The target is the Ig-like C2-type domain of human leucine-rich repeats and immunoglobulin-like domains protein 3.

Target sequence: PSFLRPLLDRTVTKGETAVLQCIAGGSPPPKLNWTKDDSPLVVTERHFFAAGNQLLIIVDSDVSDAGKYTCEMSNTLGTERGNVRLS

Starting binder: SARARLDKYVRKLLPVFIAMARGDPKYVDEDEDRGFFKNDAIDLLRELIRSKKLSKAVKREARRALKIAQQ

Structure prediction before any mutation:
Amino acid sequence: PSFLRPLLDRTVTKGETAVLQCIAGGSPPPKLNWTKDDSPLVVTERHFFAAGNQLLIIVDSDVSDAGKYTCEMSNTLGTERGNVRLS
Amino acid sequence: SARARLDKYVRKLLPVFIAMARGDPKYVDEDEDRGFFKNDAIDLLRELIRSKKLSKAVKREARRALKIAQQ
């Protein structure tokens, strides 16, 4: 699998909605997973996923949401990882 | 309450989904991605409208957002 777009860091102010993008391609189409600071992402009512997990949306963002988010995409041919910093 | 928090957060999502569907450069970096994000935003709005966990008022807001997104 591969990233169809460069992963772009995001900066948001407290209370704004952050949209983290991991646009994936490949054959077979890859499965996507998100982690934060090298640990499983704790999904709350403020977290929403779209486009087959290619978008991680965090509403009402807070200082605790800042960090390194890793998008891991995998299919039968391999695994790729990309990082997005939210600040 | 749990429903009140969910309603609050979904209300914050609706303008984001509208902006994604309309190709706002804040959320859509490339023109060729517009159709991709528009379809996904519409699908998510439809899921919100079908939700049993959201208030009737928020579901009405989601229906209005869906109509705007489809323009």

Nothing here is measured in a lab: every structure and every effect is a model's prediction.

## Round 1: Ala2 and Arg5

Ala2→Gly and Arg5→Ala, in the binder's first helix, leave computed binding about level. Position 2 only grazes target Glu45 with either residue. Binder Arg5 forms a salt bridge with that glutamate, which alanine gives up, so this charge pair appears dispensable. The starting design remains the incumbent.

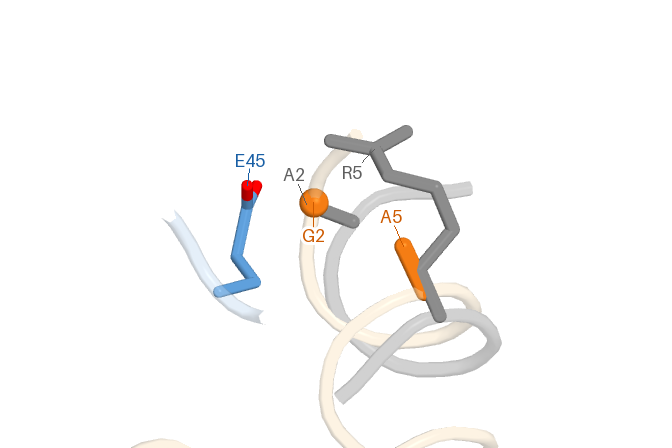
Arg5→Ala and Ala2→Gly near target Glu45, with old side chains in gray, new ones in orange and target residues in blue. Dashes in these pictures mark polar contacts in a single prediction; the discussion ignores those that don't recur across predictions.

## Round 2: Ala2 and Leu13

With Ala2→His and Leu13→Ile, the design is about as likely to bind, by the model, and neither is kept. His2 stays at the fringe of target Glu45. In the first helix, isoleucine meets the same hydrophobic patch as leucine (target Phe48, Ile57 and Val59), as suits a swap between similar nonpolar side chains.

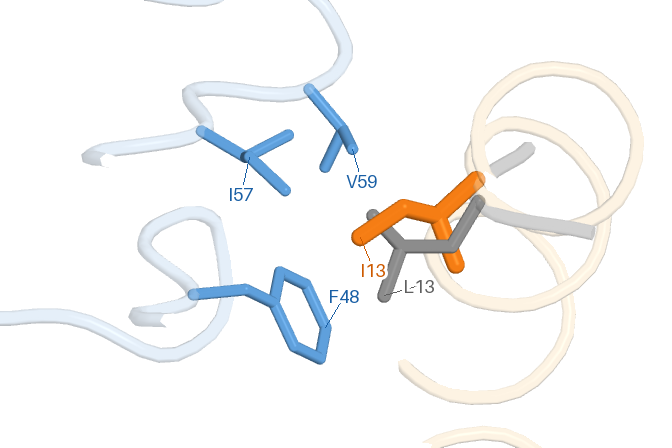
Leu13→Ile beside target Phe48, Ile57 and Val59.

## Round 3: Leu13 and Glu30

Leu13→Trp plus Glu30→Trp is expected to make little difference, so the incumbent stands. Trp13 holds on to target Phe48 and Val59 but loses Ile57, and nearby aromatic contacts shift. In the binder's loop, Trp30 reaches target Arg5 and Pro6, where glutamate has no stable partner. Gains and losses may cancel, or each may be minor.

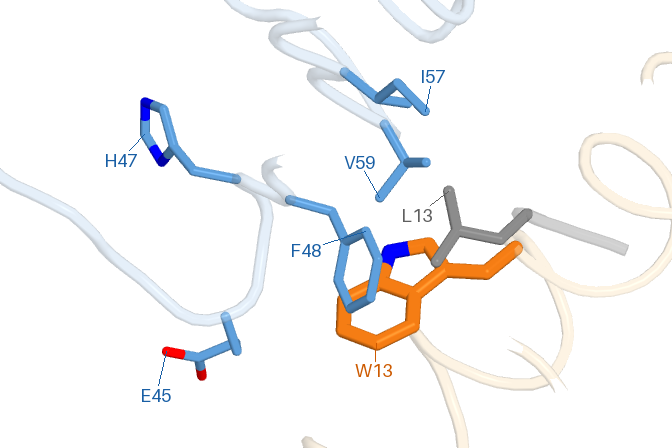
Leu13→Trp among target Glu45, His47, Phe48, Ile57 and Val59.

## Round 4: Asp40

Asp40→Ala, in the second helix, sends computed binding up sharply. The aspartate lies against target Ala51, whereas alanine just brushes target Ala50, Ala51 and Leu55. Binder Phe36 also gains contact with that leucine, although binder Leu13 and Phe17 ease off target Ile57.

A carboxylate is costly to strip of water beside a nonpolar surface, so the likely benefit is the removal of a poorly placed charge, perhaps with a closer fit of the helix. This variant becomes the incumbent.

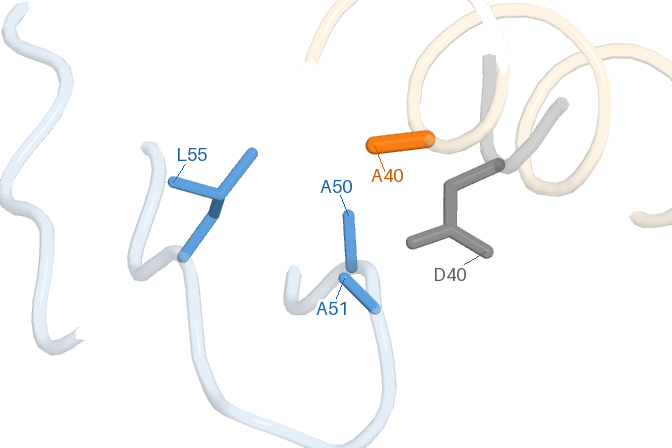
Asp40→Ala facing target Ala50, Ala51 and Leu55.

## Round 5: Asp33 and Ala40

Together, Asp33→Ser and Ala40→Gln are expected to hurt, and both are dropped. In the second helix, Ser33 trades a salt bridge with target Arg5 for a hydrogen bond. Gln40 hydrogen-bonds to the backbone of target Ala51, but puts a larger polar group back by the nonpolar patch. Either substitution could be responsible.

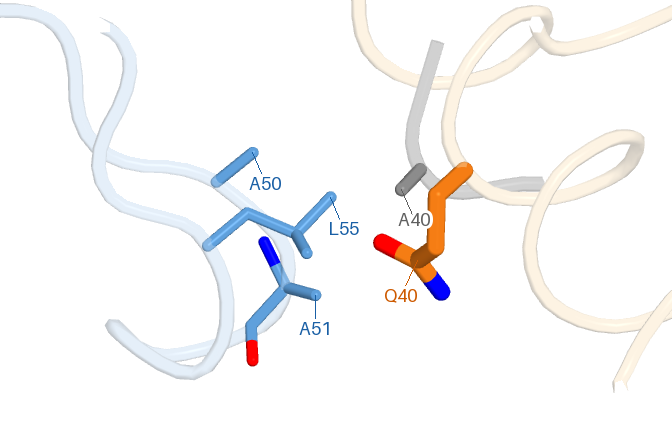
Ala40→Gln next to target Ala50, Ala51 and Leu55.

## Round 6: Asp29 and Glu30

The loop substitutions Asp29→Gln and Glu30→Phe make the design more likely to bind, by the model. Gln29 stays against target Leu8 and replaces a salt bridge to target Arg10 with hydrogen bonds to that arginine and target Gln21. Unlike the unengaged glutamate, Phe30 rests on target Arg5 and Pro6, both reasonable surfaces for an aromatic ring. Their contributions cannot be separated, and both enter the incumbent.

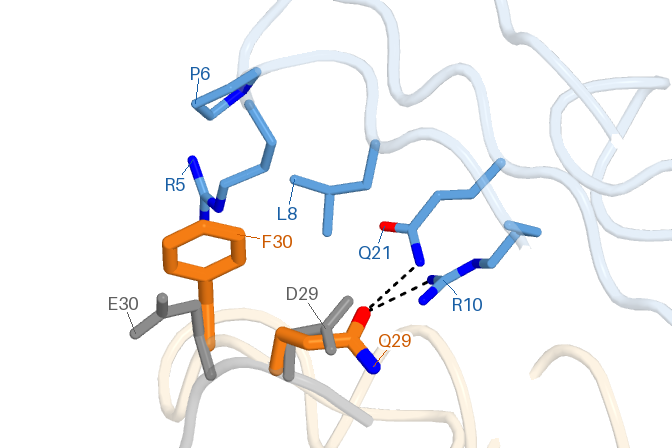
Asp29→Gln and Glu30→Phe with target Arg5, Pro6, Leu8, Arg10 and Gln21.

## Round 7: Tyr9

After Tyr9→Ser, computed binding holds steady. Tyrosine spreads from the first helix across target Glu45, Arg46, Phe48, Val59 and Asp60. Serine still touches Phe48 and Val59 and hydrogen-bonds to the Glu45 backbone, while binder Tyr27 and Phe37 pick up target Gln21. The ring seems less essential than its footprint suggests, though the incumbent keeps it.

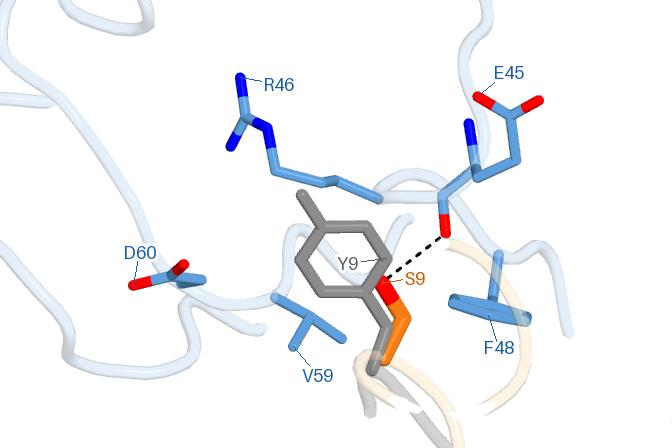
Tyr9→Ser alongside target Glu45, Arg46, Phe48, Val59 and Asp60.

## Round 8: Asp33

Asp33→Tyr brings computed binding down. Tyrosine still lies against target Arg5 and also reaches target Ile23, but the salt bridge disappears and binder Phe30 leaves target Pro6. Extra surface apparently cannot replace a negative charge by this arginine, a reading that also fits round 5. Asp33 stays.

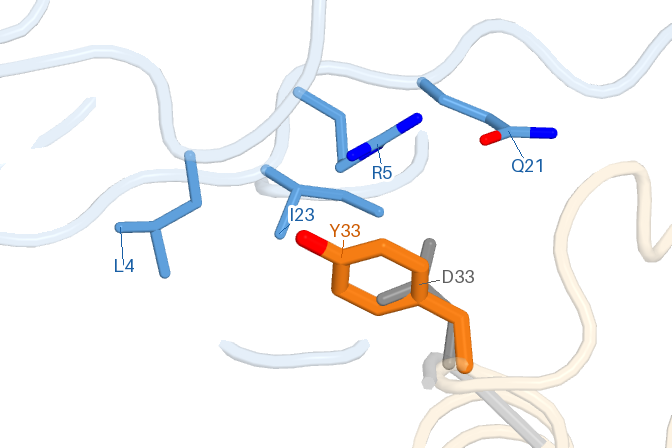
Asp33→Tyr near target Leu4, Arg5, Gln21 and Ile23.

## Round 9: Val10

Val10→Glu leaves the design far less likely to bind, by the model, and is rejected. Valine, in the first helix, sits against target Phe48, while glutamate finds no lasting contact. Binder Gln29 also loses its hydrogen bond to target Gln21. The size of the drop probably reflects both a lost hydrophobic contact and the cost of a charge beside an aromatic patch.

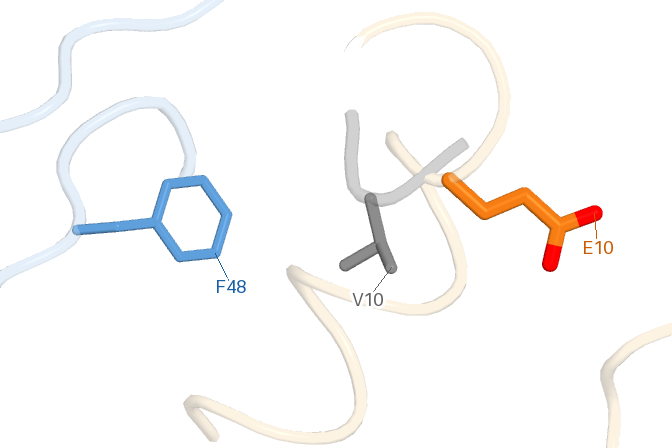
Val10→Glu beside target Phe48.

## Round 10: Tyr9 and Gln29

Tyr9→Pro with Gln29→Pro is expected to be roughly neutral, leaving the incumbent in place. Pro9 retains target Glu45, Phe48 and Val59, while Pro29 touches target Leu8 and Gln21 without glutamine's hydrogen bonds. Proline often disturbs a helix, and the contacts don't explain why this pair costs so little.

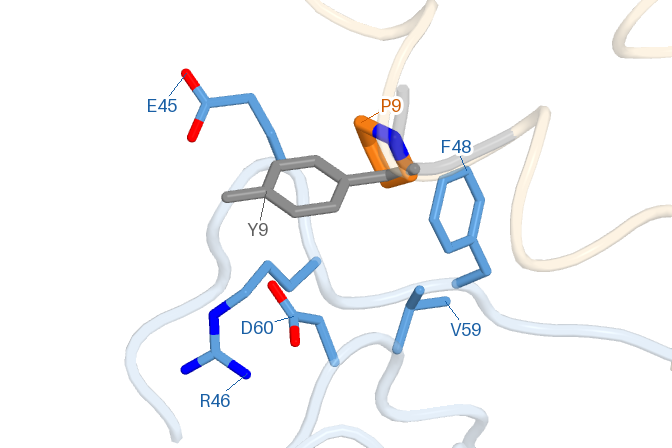
Tyr9→Pro with target Glu45, Arg46, Phe48, Val59 and Asp60.

## Round 11: Met20 and Tyr27

With Met20→Trp and Tyr27→Phe, computed binding hardly moves, and neither carries forward. Met20, in the first helix, only skims target Leu55, whereas tryptophan covers target Val19, Ala50, Leu55 and Ile57. In the loop, Phe27 keeps target Val19 and makes a backbone hydrogen bond to target Gln21. Binder Gln29 meanwhile lets go of target Leu8 and Gln21, which may offset the added packing.

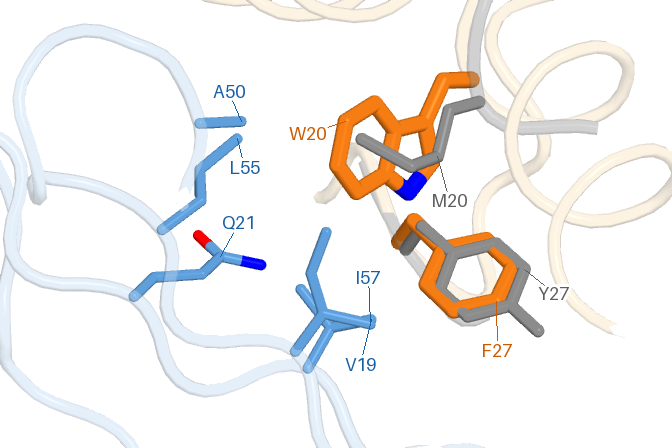
Met20→Trp and Tyr27→Phe by target Val19, Gln21, Ala50, Leu55 and Ile57.

## Round 12: Leu13 and Gln29

Combining Leu13→Asn and Gln29→Leu is expected to hurt. Asn13 hydrogen-bonds to target Thr17 and keeps target Val59, but abandons target Phe48. Leu29 still meets target Leu8, yet its side chain cannot hydrogen-bond to target Arg10 or Gln21. Each looks like a polarity mismatch, and either could account for the decline. The incumbent is unchanged.

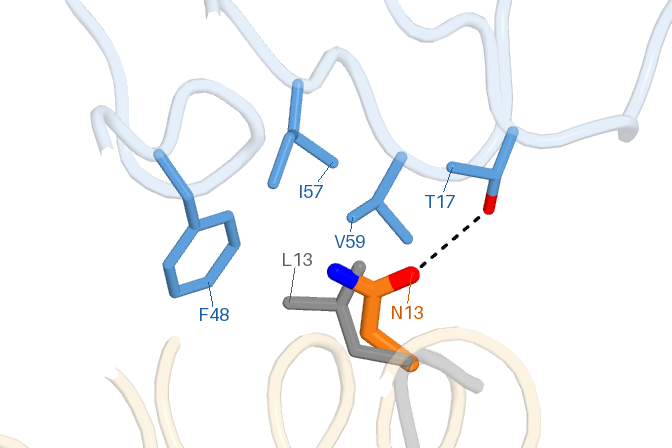
Leu13→Asn among target Thr17, Phe48, Ile57 and Val59.

## Round 13: Leu6

Leu6→Met makes the design neither more nor less likely to bind, by the model. Methionine preserves this first-helix contact with target Phe48 and adds target Glu45, while binder Val10 slips off that phenylalanine. This suggests that round 9's penalty owes more to the charge than to the lost contact. Leu6 is retained.

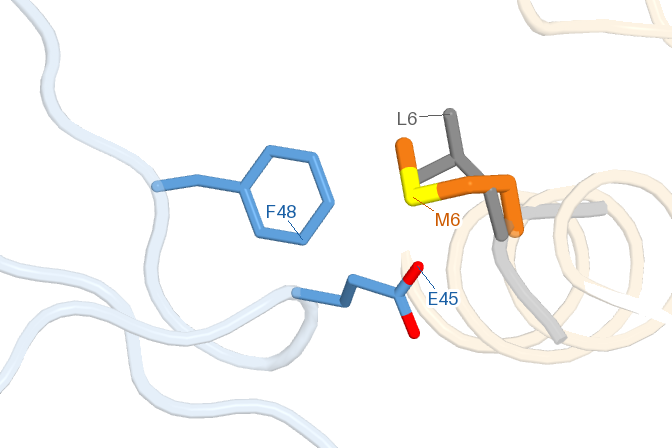
Leu6→Met next to target Glu45 and Phe48.

## Round 14: Phe17 and Gln29

With Phe17→Leu and Gln29→Asp, computed binding goes up, and the pair joins the incumbent. The restored Asp29 forms a salt bridge to target Arg10 while keeping target Leu8 and the hydrogen bond to target Gln21. Position 17, in the first helix, has only a glancing contact with target Ile57 either way, but binder Leu13 now regains that isoleucine.

Binder Leu6 also reaches target Glu45, and binder Glu32 reaches target Arg5. The gain could come from the charge pair, from a better-seated helix, or from both.

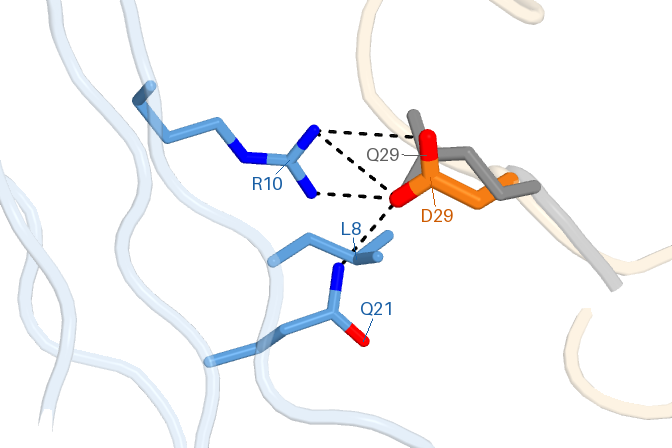
Gln29→Asp facing target Leu8, Arg10 and Gln21.

## Round 15: Val10 and Asp29

Val10→Met and Asp29→Tyr take computed binding down and are set aside. Met10 still touches target Phe48, but binder Leu6 and Tyr9 lose it, possibly crowded by the longer side chain. Tyr29 lies against target Leu8 and Gln21 and offers target Arg10 a hydrogen bond in place of the salt bridge. Either disturbance could matter.

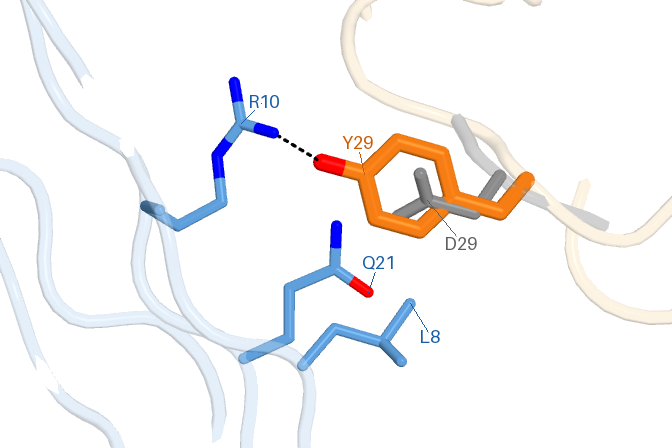
Asp29→Tyr beside target Leu8, Arg10 and Gln21.

## Round 16: Leu17 and Asp33

Leu17→Gln plus Asp33→Gly gives a design that is less likely to bind, by the model, so the incumbent holds. Position 17 remains at the edge of target Ile57. Gly33 loses target Arg5 entirely, as does binder Glu32, and binder Phe30 leaves target Pro6. The missing salt bridge fits rounds 5 and 8, although glycine may also loosen the helix and Gln17 may contribute.

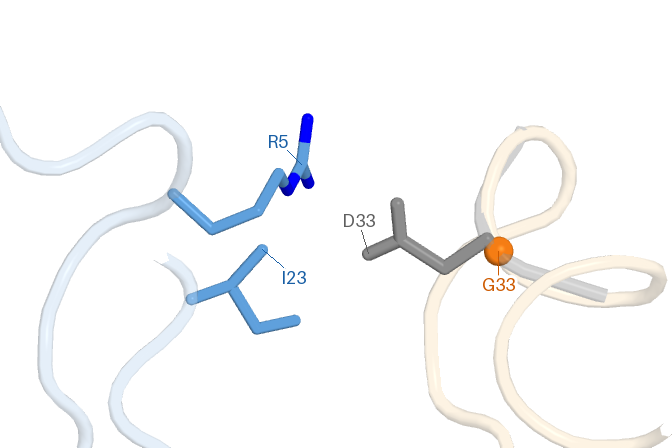
Asp33→Gly near target Arg5 and Ile23.

## What the predictions favor

The best design overall comes from round 14: SARARLDKYVRKLLPVLIAMARGDPKYVDFDEDRGFFKNAAIDLLRELIRSKKLSKAVKREARRALKIAQQ

It differs from the start by Phe17→Leu, Glu30→Phe and Asp40→Ala, and its computed binding is far higher.

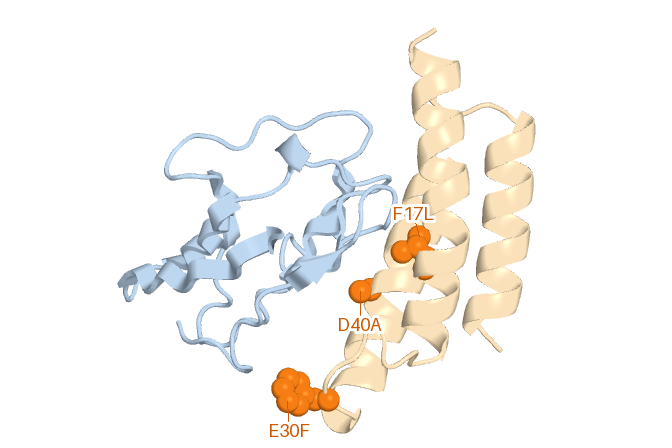
The final complex, with the target in pale blue, the binder in pale orange and the side chains that differ from the start as orange spheres.

The predictions favor nonpolar side chains at binder positions 6, 10 and 13 around target Phe48, with Leu13 extending to target Ile57 and Val59. On the second helix, they favor a small, uncharged residue at position 40 opposite target Ala50 and Ala51, while binder Phe36 and Phe37 cover target Leu55.

Acidic side chains appear to suit the target's arginines: binder Asp33 pairs with target Arg5 and, on less direct evidence, binder Asp29 with target Arg10. Phe30 and Leu17 belong to the best binder, though neither is tested alone. Binder positions 2, 5 and 9 look tolerant.

The main things the predictions disfavor are a carboxylate at binder position 10 or 40 and the loss of the one at 33. A polar residue at 13 is also suspect, and a bigger side chain is not expected to help merely because it touches more of the target.